A glutamate on a helix of the target, a thioredoxin family protein from Flavobacteriia, sits among several loop residues of the nanobody studied here. Every structure and every effect on binding described below is computed, and none is measured.

Target sequence: MSKFGELIDAQVPVLIDFFTEWHEQSISMNETIRHVAAALGDKARVIKIDVDKNKELAEALRIKGLPTFMIYKNGQMVWRQSGEFDANTLITIIQEQA

Starting nanobody: QVKLQESGGGLVQPGESLTLSCAVSVRDLSRLALGWYRQAPGKQREMVASITRKGNTWYLDSVKGRFTVSRDNTKNTVKLQMNSLKPEDTAIYYCNALDIRPTSVSSYWGQGTQVTVSS

Predicted starting complex, target first:
């Protein structure tokens, strides 16, 4: 099982934030991501992936814009979108996957 | 397009109850995730309650046990029963709908209804 496959292998929804340290919009989402994690606790897994440190994965997933968010459930991608989102929108999307 | 219209707000005394209703103009409400938000003067808008397409609910800790969200997909309505109201519940309450697709999310808002709980 690949390292990425292990990250998304969960019975709870997995939110992935693809970011880079130099991108302002990616950095601005840090507080939102903390809010999402706090609100959901163990009902979701929240992961950040630095695309500059994971270039092969980012290419394989066709990451074009930043930040890019993906939600996985049972190893399947159920949602992805690039751009900024508020915490309540992300929480709601994750709750729909429960 | 999805249009939302709230009703049921007003001025009440502490400890009283109100029922907010939101009429949703859409062909199939069962496709939408629904929720209630509120915004008090000088504060950020916060999610108060939500109800998924499957009927699972979530509540803000400060309203849990006092507020109940429900949906009626046949009448295209979502409701918020607010019991044991407190002055800190004073806010404009908004109905919200999300249309969640695999690569997008569209958000639709009502215009809001004022709830005022006298101190």
């Amino acid at each position: 099982m690949s390292k990425f496959g292990e990250l998304i292998d969960a019975q709870v929804p997995v939110l992935i934030d693809f970011f880079t340290e130099w991108h302002e919009q990616s950095i601005s989402m840090n507080e939102t991501i903390r809010h999402v994690a706090a609100a959901l606790g163990d009902k979701a897994r929240v992961i950040k992936i630095d695309v500059d440190k994971n270039k092969e994965l980012a290419e394989a997933l066709r990451i074009k814009g930043l930040p890019t968010f993906m939600i996985y459930k049972n190893g399947q991608m159920v949602w992805r979108q690039s751009g900024e989102f508020d915490a309540n929108t992300l929480i709601t999307i994750i709750q729909e996957q429960a | 397009q999805v249009k939302l219209q709230e009703s049921g707000g007003g001025l009440v005394q502490p400890g009283e109850s109100l029922t907010l209703s939101c009429a949703v103009s859409v062909r199939d409400l069962s496709r939408l995730a629904l929720g209630w938000y509120r915004q008090a003067p000088g504060k950020q808008r916060e999610m108060v309650a939500s109800i998924t397409r499957k009927g699972n609910t979530w509540y803000l800790d400060s309203v849990k046990g006092r507020f109940t969200v429900s949906r009626d997909n046949t009448k295209n309505t979502v409701k918020l029963q607010m019991n044991s109201l407190k002055p800190e519940d004073t806010a404009i309450y908004y109905c919200n709908a999300l249309d969640i697709r695999p690569t997008s999310v569209s958000s639709y808002w009502g215009q809001g209804t004022q709830v005022t709980v006298s101190s």

Numbering runs sequentially along each chain, with no antibody scheme. The glutamate is target E96, initially touched by binder A33 (CDR1), T52 and R53 (CDR2), and I100 (CDR3). CDR3 also forms backbone hydrogen bonds along the target strand from W79 to Q81. All mutations are in the binder, and each mutant is built on and compared with the current lead, at first the starting nanobody.

Q: Suppose R101I+S104W were introduced. What would happen to binding?

A: It would likely weaken sharply. In CDR3, R101 only grazes target W79, while S104 has a backbone hydrogen bond to it. The mutant cannot be placed reliably on the target. A bulky tryptophan may crowd the strand, but either mutation could be responsible.

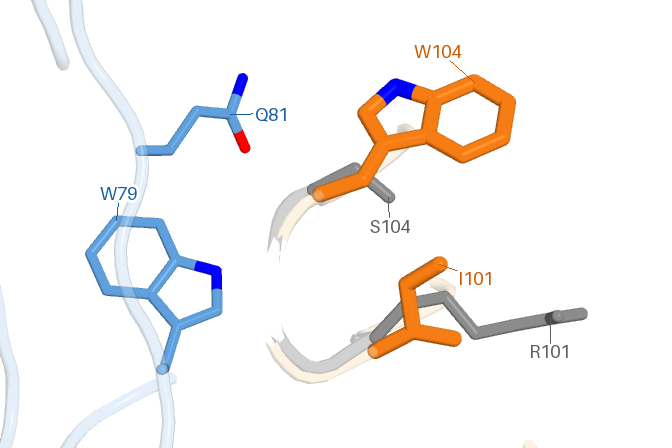
R101I+S104W near target W79 and Q81, with old side chains in gray, new ones in orange and target residues in blue. Only one of the repeated predictions is pictured each time, with dashes for its possible hydrogen bonds; the text counts only contacts that most of the models share.

Q: If I introduce L98I+S104G, does binding go down?

A: Yes, it is predicted to drop. CDR3's L98 rests on target T89 and T92, whereas isoleucine reaches only T92. G104 loses the bond to target W79, and binder P102 and V105 lose theirs to the same strand, suggesting a loosened loop. Binder K64 also ends up near the like-charged target K43.

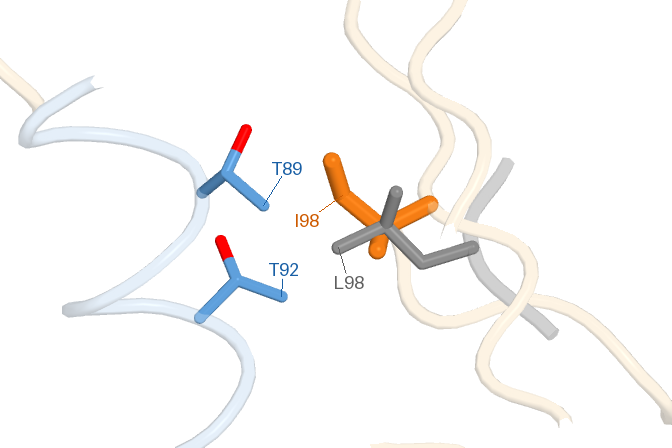
L98I with target T89 and T92.

Q: If I100R went into the binder, would the complex be more or less stable?

A: Much less stable, by prediction. I100 lies against target I93 and E96, and with arginine the model finds no dependable binding position. Despite the nearby glutamate, a long charged side chain probably fits poorly against the nonpolar I93.

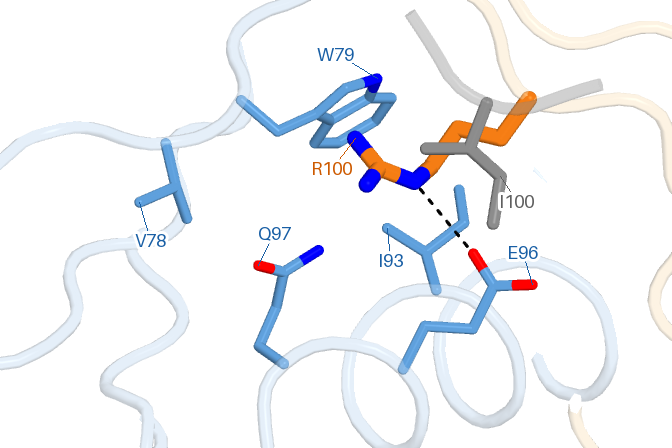
I100R with target W79, I93, E96 and Q97.

Q: Give me a call on A33S: keep, cut or indifferent?

A: Keep; modelled binding improves. Serine preserves alanine's contact with target E96 and adds a hydrogen bond to it. The hydroxyl appears to give the glutamate a polar partner at little cost in space. This mutant becomes the current lead.

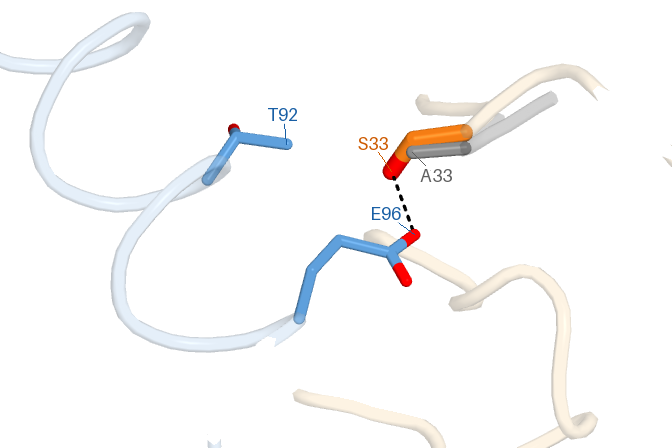
A33S with target T92 and E96.

Q: Suppose S50K+S107K were added. How would binding respond?

A: It would likely improve. In CDR2, S50 hydrogen-bonds to target Q95, and the longer lysine bonds to both Q95 and T92. In CDR3, S107 has no lasting contact, but K107 forms a salt bridge with target D86 and a hydrogen bond to T89. Reach and positive charge plausibly outweigh the lost contact between framework Y37 and target N88. Both lysines join S33 in the current lead.

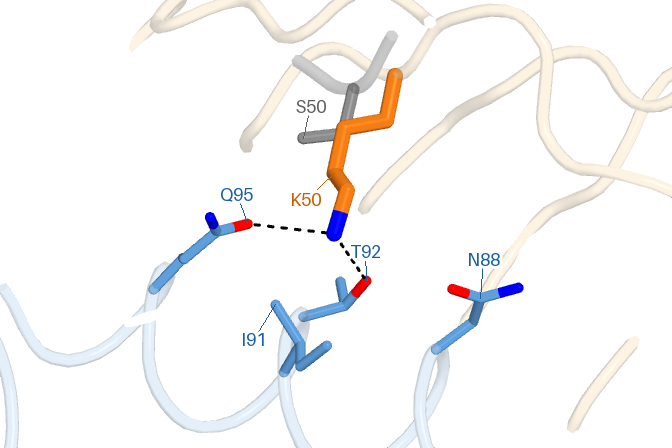
S50K with target N88, I91, T92 and Q95.

Q: If I introduce I100L+T103I, does binding fall?

A: Yes, the predicted fall is steep. I100 sits on target I93 and E96, while CDR3's T103 just brushes the strand. No trustworthy complex emerges for the mutant. Position 100 may need isoleucine's particular shape, although T103I could equally be the cause.

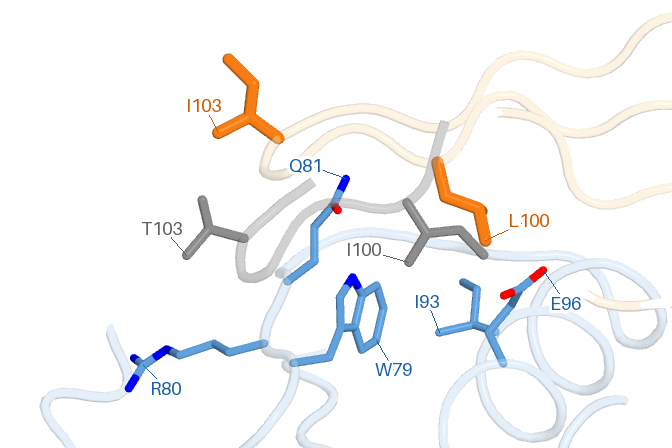
I100L+T103I with target W79, R80, Q81, I93 and E96.

Q: With K50S+S104G, would the complex be more or less stable?

A: Less stable in the model. Back at serine, position 50 loses its hydrogen bonds to target T92 and Q95, probably for lack of reach. G104 keeps the backbone bond to target W79 this time, but binder V105 slips off target T89.

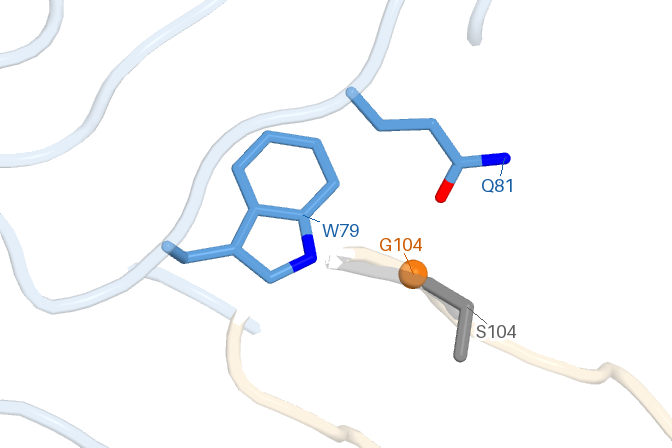
S104G with target W79 and Q81.

Q: What is the call on K54S+P102N: keep, cut or indifferent?

A: Cut; predicted binding worsens greatly. CDR2's K54 hydrogen-bonds to the backbone of target A98, a contact serine does not sustain. N102 retains proline's backbone bond with target R80, and binder K50 gains packing on target T92. The lost lysine bond may matter, as may the stiffness that proline lends CDR3.

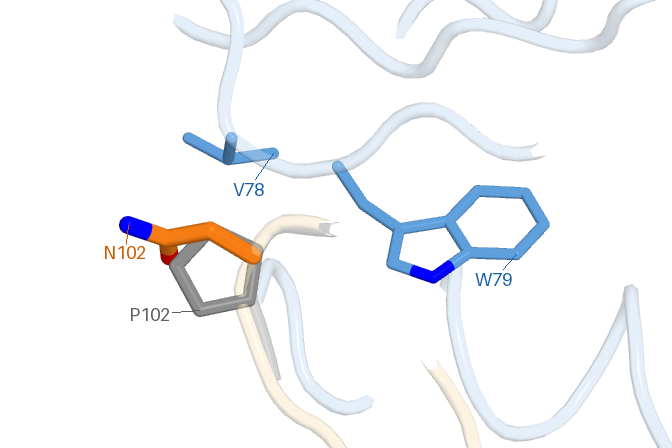
P102N with target V78 and W79.

Q: Suppose R101S+P102M were introduced. What would binding do?

A: It would probably weaken. Position 101 still skims target W79, and M102 keeps the backbone bond with target R80. The losses lie elsewhere: binder I100 leaves target E96, and binder K107 loses its bond to target T89. This suggests a subtle shift in CDR3.

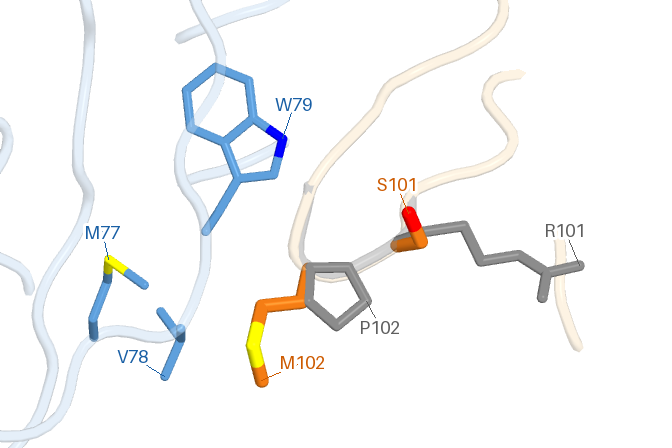
R101S+P102M with target M77, V78 and W79.

Q: If I introduce R53Y+K107Y, does binding go down?

A: Yes, it is expected to drop heavily. Binder R53 engages target E96 through packing, a backbone hydrogen bond and a salt bridge, while K107 pairs with target D86. Neutral tyrosines can make neither salt bridge, which may be why the mutant has no convincing placement.

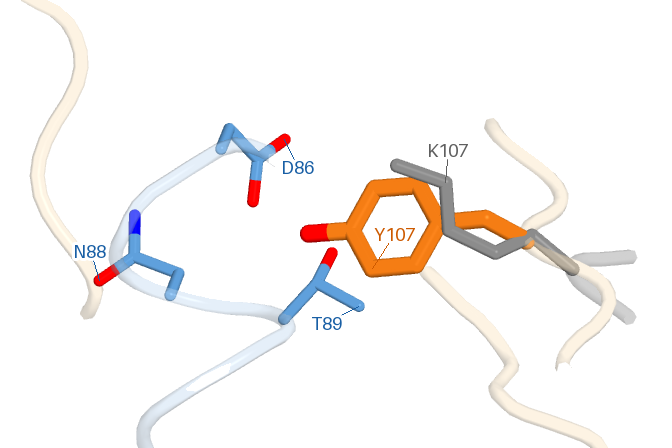
K107Y with target D86, N88 and T89.

Q: If R53Y+T103S went in, would the complex be more or less stable?

A: Far less stable, as modelled. Y53 touches target E96 without arginine's salt bridge or backbone bond, and binder S33 stops packing there. Binder K54 gains a bond to the E96 backbone, apparently too little to compensate. S103 grazes the strand just as threonine does, so position 53 is the likelier cause.

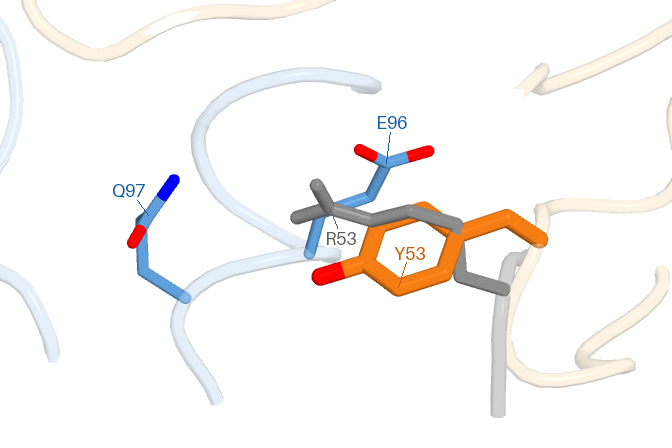
R53Y with target E96 and Q97.

Q: Keep, cut or indifferent on R53H+K107T?

A: Cut; computed binding is much worse. Histidine preserves the packing and backbone bond at target E96 and offers another hydrogen bond, but no salt bridge. The short T107 loses target D86 and T89. Binder K50 gains packing on target T92, yet neutral contacts seem a poor exchange for the charge pairs.

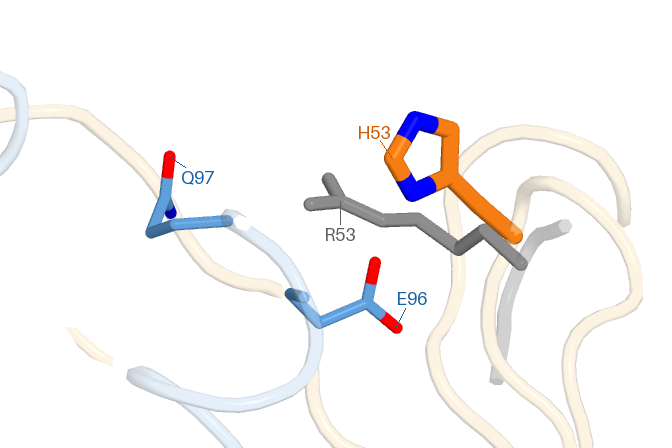
R53H with target E96 and Q97.

Q: Suppose R101N were introduced alone. What would happen to binding?

A: It would probably weaken. Both side chains scarcely meet target W79. Binder K107 loses its bond to target T89, while K50 gains packing on target T92. These contacts explain little; arginine may help through loop shape or longer-range attraction to the acidic site.

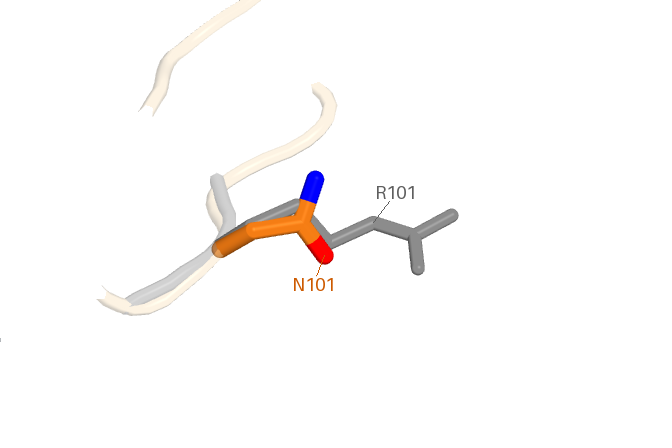
R101N, with no target residue close enough to be drawn.

Q: If I introduce R101I+K107R, does binding decline?

A: Yes, a decline is predicted. I101, like arginine, hardly contacts target W79. R107 keeps the hydrogen bond to target T89 but loses the salt bridge with D86, so the same charge does not guarantee the same pairing. Removing R101 may contribute too.

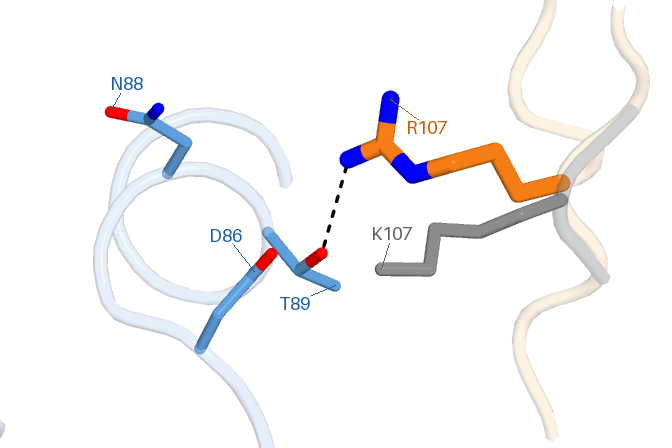
K107R with target D86, N88 and T89.

Q: With R101M+T103V, would the complex be more or less stable?

A: Much less stable, the model says. Both positions remain at the fringe of the target strand, and binder K50 gains packing on target T92. The contacts do not account for the drop. Possibly these lightly engaged loop positions suit polar side chains better than greasy ones.

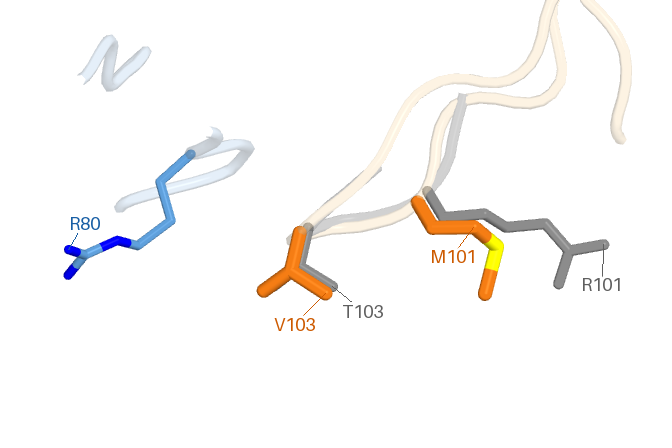
R101M+T103V with target R80.

Q: Give me a call on K50D: keep, cut or indifferent?

A: Cut; predicted binding worsens sharply. Aspartate touches target T92 but loses lysine's hydrogen bonds to T92 and Q95. Binder Y37 gains contact with target N88, and binder T52 and W58 with Q95, while V105 leaves target T89. A short, negative side chain seems ill suited to a surface bearing D86 and E96.

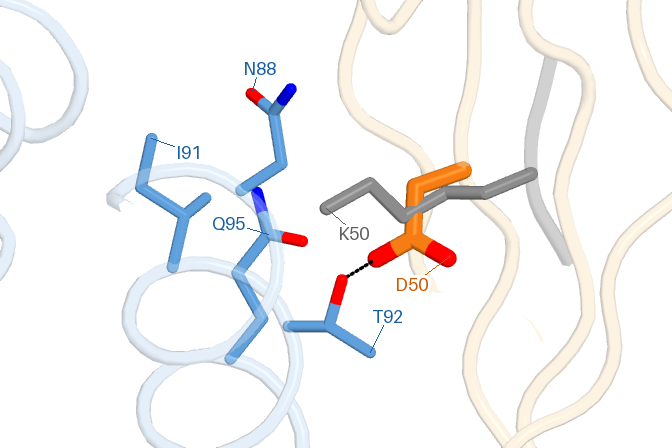
K50D with target N88, I91, T92 and Q95.

Q: Suppose W58Y+T103N were introduced. How would binding change?

A: It would likely improve. In the current lead, CDR2's W58 has no persistent contact, whereas the smaller tyrosine settles on target Q95. N103 stays at the edge of the strand, and binder K50 gains packing on target T92. Binder M47, I100 and K107 lose contacts with target N88, E96 and T89, respectively. Tyrosine's fit is a plausible reason for the gain, but neither mutation is tested alone. Both are carried forward.

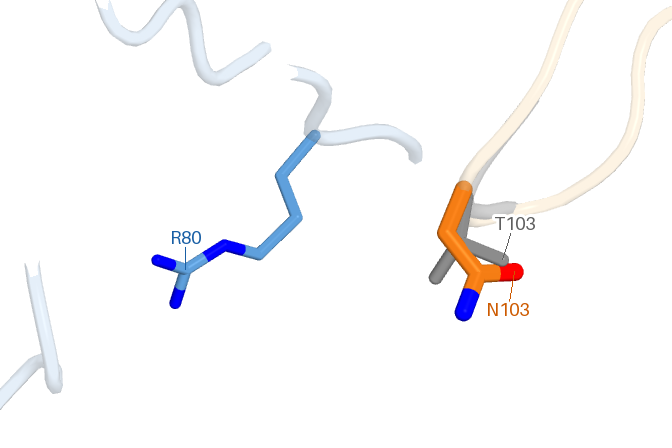
T103N with target R80.

The best design overall is this last mutant, which carries A33S+S50K+W58Y+T103N+S107K. It is predicted to bind far better than the starting nanobody, with a confidently modelled interface.

Final sequence: QVKLQESGGGLVQPGESLTLSCAVSVRDLSRLSLGWYRQAPGKQREMVAKITRKGNTYYLDSVKGRFTVSRDNTKNTVKLQMNSLKPEDTAIYYCNALDIRPNSVSKYWGQGTQVTVSS

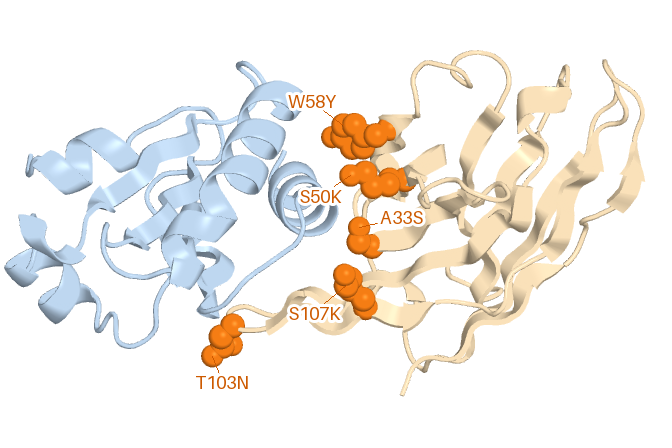
The whole final complex, with the target in pale blue, the binder in pale orange and side chains that differ from the start as orange spheres.

For this target, the predictions favor positive and hydrogen-bonding side chains around a small nonpolar center. Target E96 is best served by arginine at binder position 53 and serine at 33. Lysines suit position 50, reaching target T92 and Q95, position 107, pairing with target D86, and position 54, bonding to the backbone of target A98. Tyrosine at 58 fits against target Q95, though its benefit is seen only together with N103.

In CDR3, the models favor keeping L98 on target T92, I100 on target I93, and V105 on target F85, T89 and I93. P102, S104 and V105 supply the backbone bonds to the target strand, and R101 is worth retaining despite its faint contact. The clearest predicted liabilities are arginine at 100 and aspartate at 50. Paired mutations also caution against giving up the salt bridges at 53 and 107, replacing P102 or S104, or making 101 and 103 hydrophobic.